The target is the PTS system glucose-specific EIICBA component PtsG, from Eubacteriales.

Target sequence: MGLFKNWKKQEVQKKAAFSPVSGELVPLETVSDAVFAEKSLGDGVAVIPTDGSLYAPADGTIVALFPTGHALGIKTRDGVELLIHIGIDTVALNGKGFTVHVKQDDTVKKGQLLVNFDIEVLKGAGYDTVTMMLVSNGEQFGEVHKAPPGTVTAGEKILWL

Starting minibinder: MTEEEKIREIARRNPDLVQEILRWLAYRREHLLKEIASGIDVEEAERQLERIKKQMELYFKILREFPDVRRAVIRALMEEFR

Predicted starting complex, target first:
Amino acid sequence: MGLFKNWKKQEVQKKAAFSPVSGELVPLETVSDAVFAEKSLGDGVAVIPTDGSLYAPADGTIVALFPTGHALGIKTRDGVELLIHIGIDTVALNGKGFTVHVKQDDTVKKGQLLVNFDIEVLKGAGYDTVTMMLVSNGEQFGEVHKAPPGTVTAGEKILWL
Amino acid sequence: MTEEEKIREIARRNPDLVQEILRWLAYRREHLLKEIASGIDVEEAERQLERIKKQMELYFKILREFPDVRRAVIRALMEEFR
Repeated sequence: MGLFKNWKKQEVQKKAAFSPVSGELVPLETVSDAVFAEKSLGDGVAVIPTDGSLYAPADGTIVALFPTGHALGIKTRDGVELLIHIGIDTVALNGKGFTVHVKQDDTVKKGQLLVNFDIEVLKGAGYDTVTMMLVSNGEQFGEVHKAPPGTVTAGEKILWL
Repeated sequence: MTEEEKIREIARRNPDLVQEILRWLAYRREHLLKEIASGIDVEEAERQLERIKKQMELYFKILREFPDVRRAVIRALMEEFR
């Protein structure tokens, strides 16, 4: 059952992504919006944030950046495309509560601060702050592997292909 | 469920999300065009550009069934990407 644990460790960690926020890692299926929960935009993870600092989950390039700051896409050096979406329906805030620190096409390093979002502003306006990280080009890869639910700190590995 | 059925369902349930997806695809398209122009990873960039073109075409095909959504998306893309 655990016969090949060490043998597969290197292969499992080949294309990894790290938590962009600190908070509570939960299954994507528990997210309140069915389009996200049913993986219509890709398989991945969700984090209920305890802090409004969002960091790059891997070395890569900003391939899509909403000027509102509520969502962005990163293509990792390993070719994985990650969609990061802060909250549910938060595009309607039109940038209120978000501060963006990067530009479209920027090269970023894992752990680089990308966006600050004000959790109290979002919650005060009635929005769910759950933050999703989805593999948007998953058809090129096999199963998306995920860390078990629980408390995570930004920079902790939570997803690998 | 077919990809067309998925797009139709999103357009029905969450039309603002359809606009987000098409804007996201347009931002990626612009990035890939810059990669091709600068000679970086041109072959891969061209493959991904073709995939994005097909995805956007499929969305706009389905959005013919949702004219208010389609109109809002086109307005948004024209304002952001000319």

All structures and effects on binding described here were computed, not measured.

The first step was R51->I in the binder's third helix, where the arginine formed a salt bridge with target E139. The modelled interface improved greatly, and this became the best design so far. I51 lay against E139, while binder W24 traded target F66 for V63 and a hydrogen bond to S136, and binder R23 reached target P67. The benefit may have come from this reseating of the second helix.

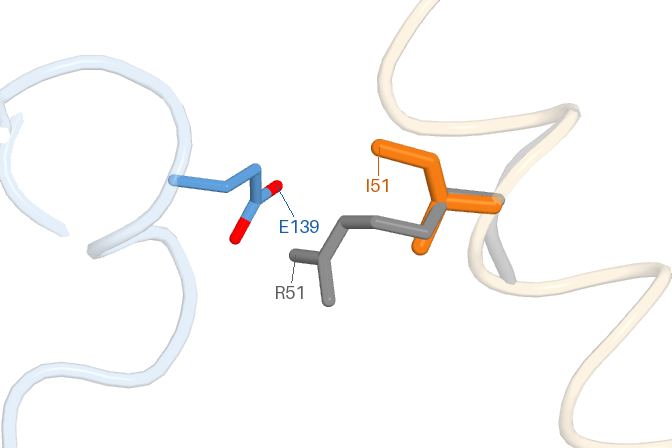
R51->I beside target E139, with the old side chain gray, the new one orange and target residues blue. Each close-up shows one of several predicted models, with close polar atoms joined by dashes; some don't hold up in repeat predictions, and the text doesn't count them.

Next came E20->A in the second helix, where the glutamate hydrogen-bonded to target H70 and H85 and touched V91. The variant ranked far lower and could not be placed reliably on the target. Alanine offers the histidines no hydrogen-bond partner, which probably removed an anchor.

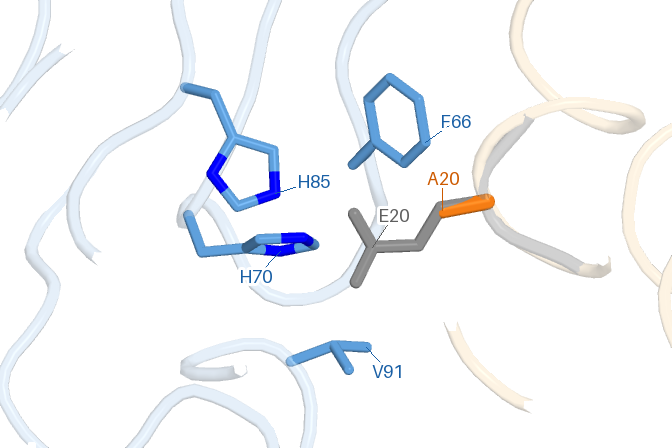
E20->A, overlaid on the earlier pose, with target F66, H70, H85 and V91.

I10->F changed a first-helix residue that rested on target V35. It underperformed badly in silico, and no dependable binding mode emerged. The ring may have been too bulky to sit comfortably against the valine.

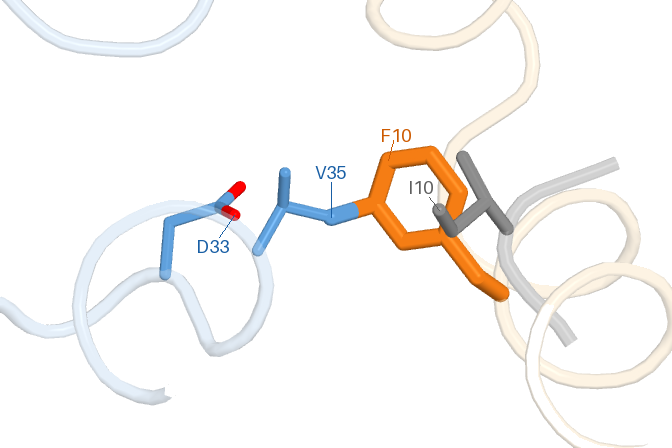
I10->F near target D33 and V35.

R28->H replaced a second-helix arginine that made a salt bridge with target E81 and a hydrogen bond to the S136 backbone. The modelled interaction got much weaker, leaving the binder's position uncertain. Histidine is shorter and mostly neutral, so it presumably could not keep both links.

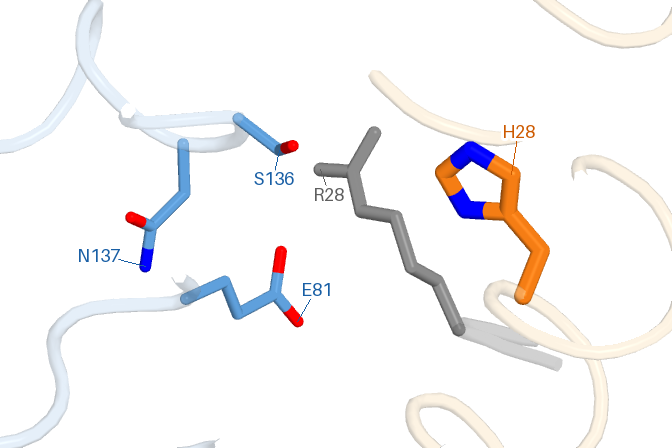
R28->H, overlaid on the earlier pose, with target E81, S136 and N137.

In L17->K/L49->A, the first leucine, in the second helix, touched target V35, while the other, in the third, had no lasting target contact. The pair ranked lower. K17 kept V35 and formed salt bridges with target D33 and D89, but binder R23 lost target P67, W24 slipped from target V63 to F66, and Y27 lost its hydrogen bond to the target's L65 backbone. Partly burying a lysine may have cost more than the bridges returned, or A49 may have loosened the binder's fold.

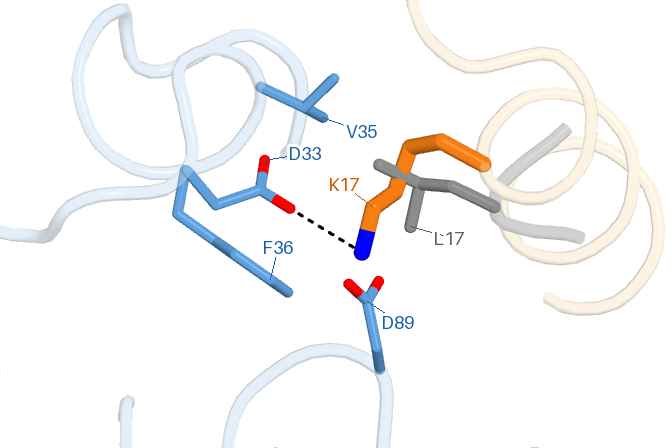
L17->K among target D33, V35, F36 and D89.

E20->L/K34->M altered two second-helix residues, the glutamate bonded to target H70 and H85 and a lysine paired with target D105. The modelled interface deteriorated sharply, with no trustworthy pose. Both substitutions removed polar links, and their shares of the loss could not be separated.

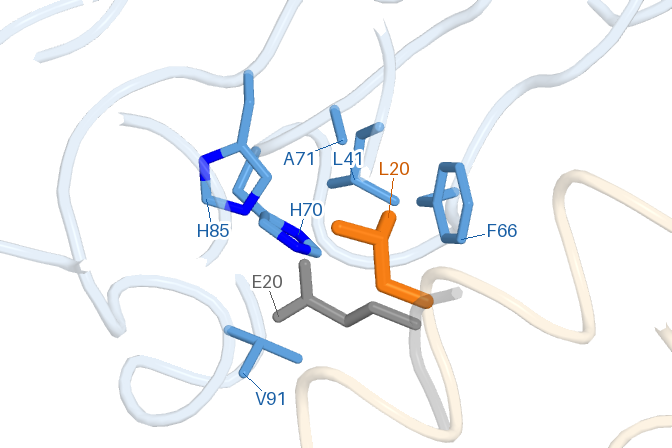
E20->L with target L41, F66, H70, H85 and V91.

I10->L exchanged the isoleucine on target V35 for its isomer. The modelled interaction got stronger, and L10 joined I51 in the best design so far. Leucine touched the same valine and nothing changed elsewhere, so the contacts did not explain the gain.

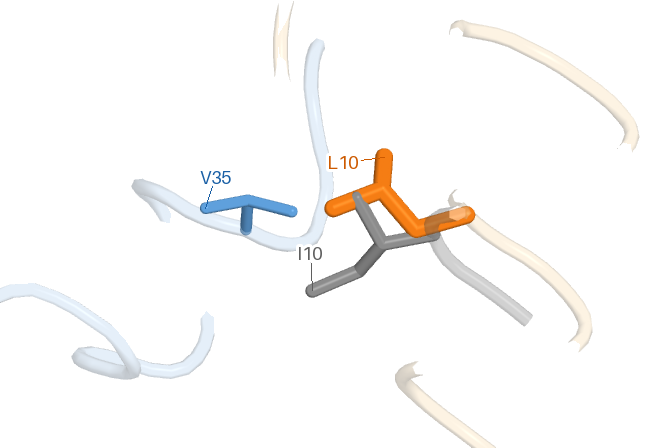
I10->L beside target V35.

L17->H changed the other binder leucine lying on target V35. This variant ranked far lower, and its placement was unreliable. A polar ring probably suited that hydrophobic spot poorly, in keeping with the earlier result for the pair containing K17.

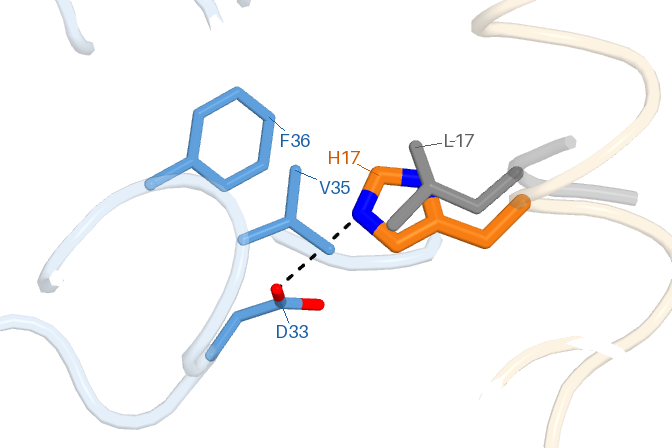
L17->H near target D33, V35 and F36.

E20->L was then made alone, replacing the glutamate that bonded to target H70 and H85 and touched F66 and V91. It fell far below the best design so far. Leucine packed against F66 and H85 without the hydrogen bonds, and the links from binder R13 to target D33 and from Y27 to target L65 disappeared. New contacts elsewhere, including binder L17 with target F36, did not compensate, suggesting that the histidines needed a polar partner.

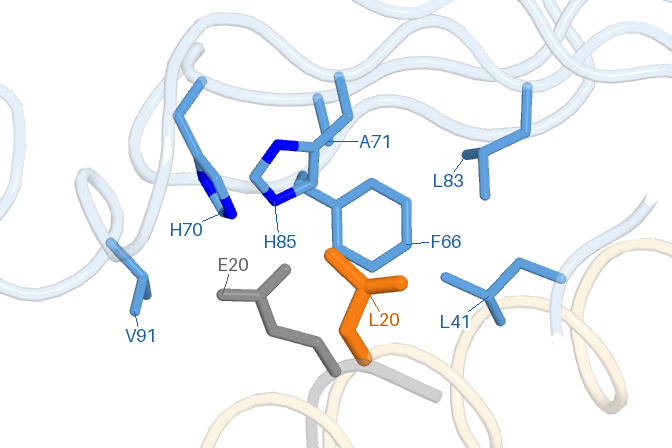
E20->L amid target L41, F66, H70, L83, H85 and V91.

R23->Y/Y27->M involved adjacent turns of the second helix. R23 lay on target F66 and P67, while Y27 touched target A64 and F66 and bonded to the L65 backbone. The modelled interface deteriorated markedly. Both new side chains kept their packing partners, but the backbone bond was gone, and binder W24 lost target V63 and its bond to S136. The missing Y27 hydroxyl was a plausible cause, though Y23 may have contributed.

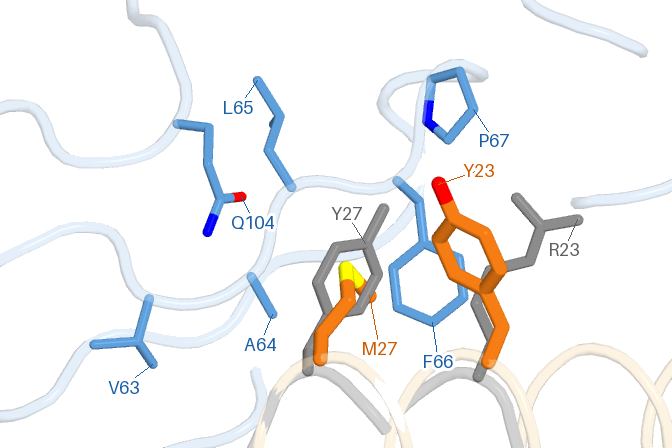
R23->Y/Y27->M with target A64, L65, F66, P67 and Q104.

Y27->F/R28->S changed the same tyrosine along with the arginine that held target E81 and S136. The pair heavily underperformed in silico and yielded no credible pose. Phenylalanine lacks the hydroxyl, and serine lacks arginine's reach and charge, so either could have been responsible.

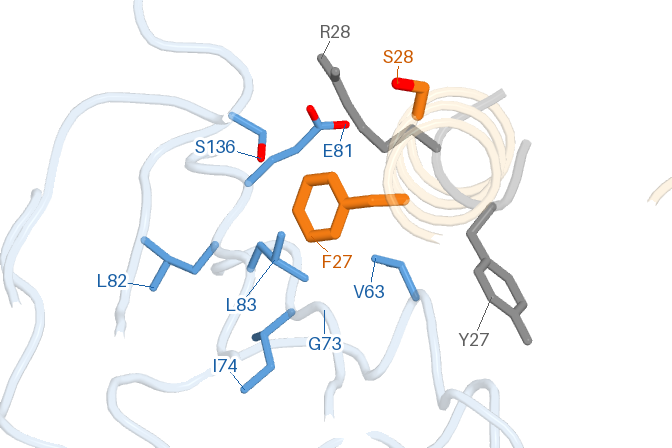
Y27->F/R28->S, overlaid on the earlier pose, with target V63, E81, L82, L83 and S136.

In the third helix, Q48->K replaced a glutamine hydrogen-bonded to target E139. The modelled interaction became far weaker, and the complex was too uncertain to interpret. Lysine might have been expected to suit a nearby glutamate, and the contacts offered no explanation.

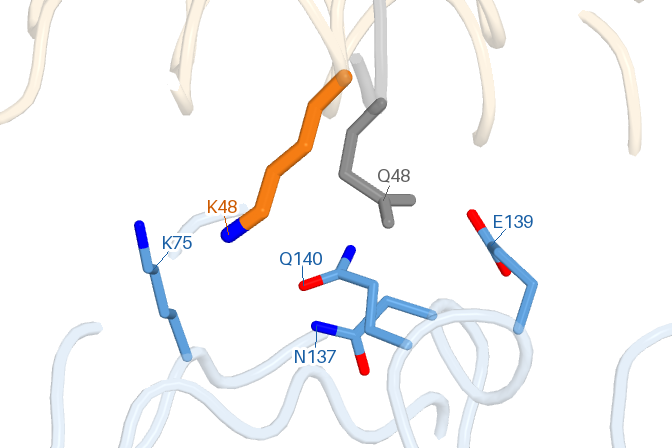
Q48->K near target K75, N137, E139 and Q140.

D16->Q/Q48->M changed that same partner of target E139, plus a second-helix aspartate that only grazed target V91. The variant ranked higher, and both substitutions were carried forward. Q16 settled against V91, M48 lay along target N137 and E139, and binder E44 gained a hydrogen bond to target Q140. Closer packing by uncharged side chains probably helped, but neither substitution was tested alone.

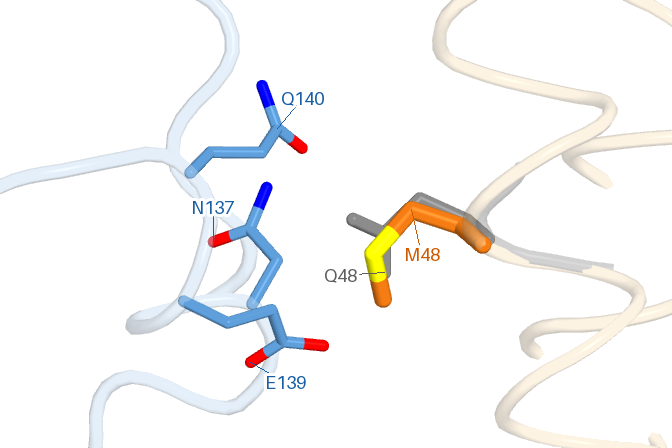
Q48->M with target N137, E139 and Q140.

E35->F replaced a second-helix glutamate that formed a salt bridge with target K75. The modelled interface deteriorated greatly. The ring still touched K75, but binder W24 lost target V63 and L82, and E20 lost target F66. The charge pair had probably helped keep the helix seated.

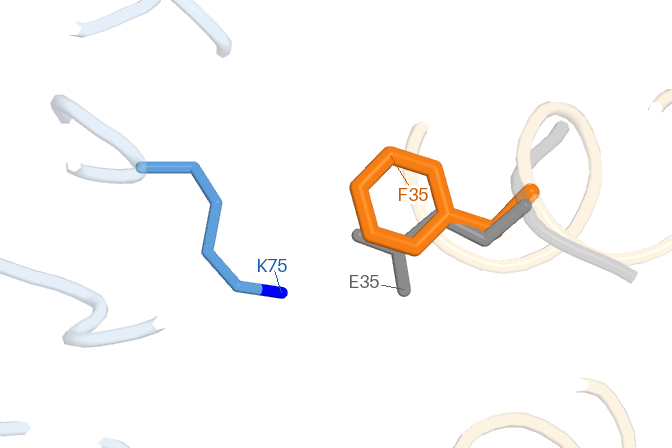
E35->F beside target K75.

L32->Y changed a second-helix leucine that just brushed target K75 and E81. The ranking was essentially unchanged, and L32 stayed. Tyrosine hydrogen-bonded to E81, which binder W24 now also touched, while binder E20 lost target F66. These gains and losses may have cancelled.

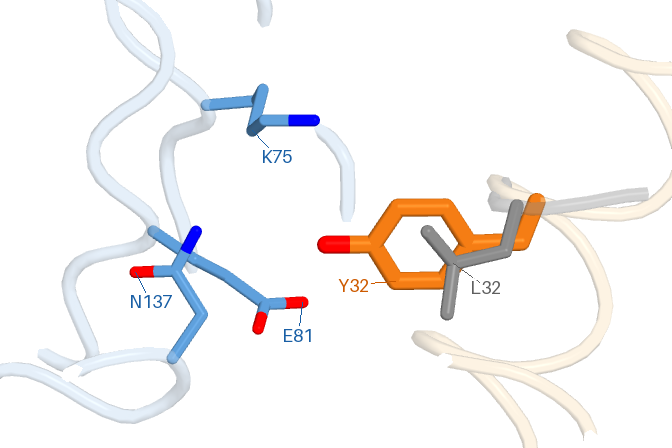
L32->Y near target K75, E81 and N137.

L10->F/R23->E altered the leucine on target V35 and the arginine on target F66 and P67. It underperformed in silico by a wide margin. The binder shifted, with F10 still on V35 but E23 retaining only F66, and the salt bridge from binder R13 to target D33 broke. Phenylalanine here had already fared badly alone, so its bulk was a likely contributor, while the effect of the charge reversal remained unresolved.

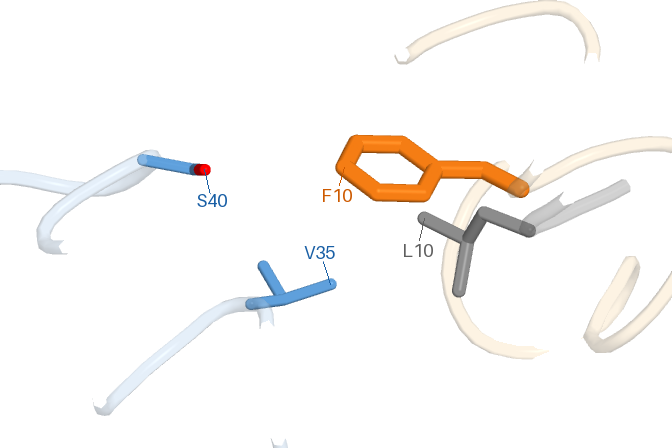
L10->F with target V35 and S40.

E44->T shortened a third-helix residue that touched and hydrogen-bonded to target Q140. The modelled interaction held about level, and the substitution was not kept. Threonine maintained the contact without the bond, suggesting that this bond mattered little.

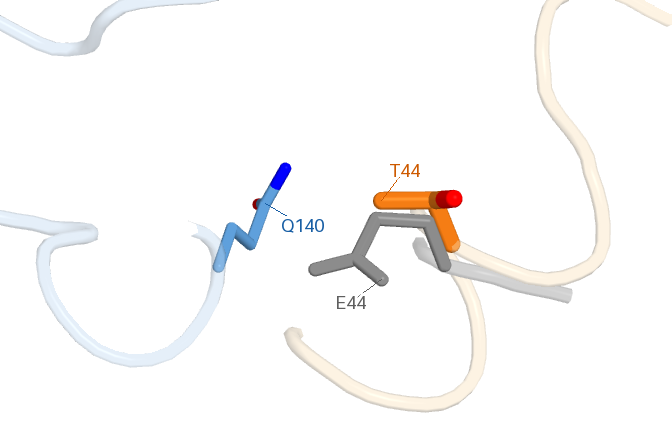
E44->T beside target Q140.

R23->P replaced the arginine lying across target F66 and P67. The design ranked far lower, with no convincing placement on the target. Proline lacks a backbone amide hydrogen and probably distorted the helix that carried most of the interface.

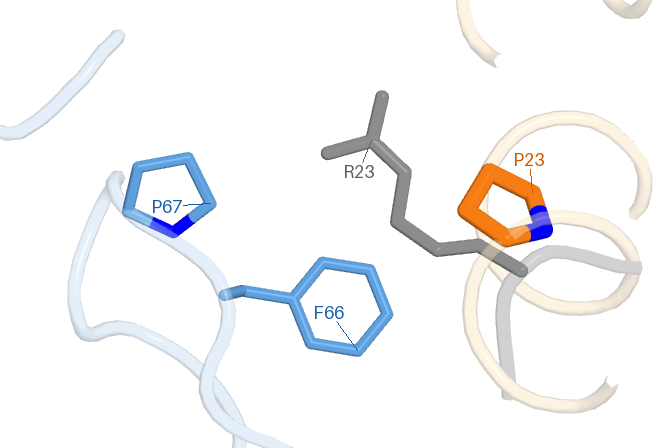
R23->P near target F66 and P67.

The best design overall carried I10->L/D16->Q/Q48->M/R51->I. It ranked far higher than the start, and its interface was predicted with confidence.

Final sequence: MTEEEKIRELARRNPQLVQEILRWLAYRREHLLKEIASGIDVEEAERMLEIIKKQMELYFKILREFPDVRRAVIRALMEEFR

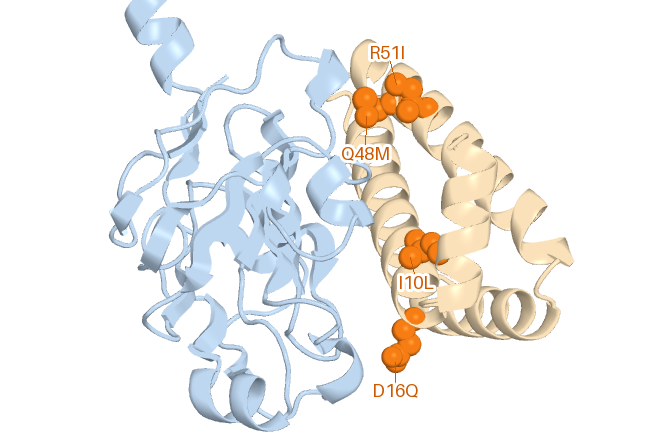
The final complex, with the target pale blue, the binder pale orange and the side chains that differ from the start as orange spheres.

Against this target, the predictions favored a second helix held by specific polar links: binder E20 to target H70 and H85, R28 to target E81 and the S136 backbone, and E35 to target K75. Binder Y27, bonded to the target's L65 backbone, and K34, paired with target D105, also looked worth keeping, although they were changed only alongside other residues. Binder R23 covered target F66 and P67. W24, never varied, nestled among target V63, A64, G73, L82 and L83 and bonded to S136.

Around that helix, the predictions favored leucines at binder positions 10 and 17 against target V35, isoleucine at 51 against target E139, and the combination of Q16 on target V91 with M48 along target N137 and E139. Binder positions 32 and 44 each tolerated the one substitution tried. The changes to avoid were phenylalanine at 10, a polar residue at 17, proline within the second helix, and trading the charged anchors for hydrophobic or shorter side chains. Nor did an acidic target residue always call for a basic partner: beside E139, designs with uncharged side chains at binder positions 48 and 51 ranked far higher.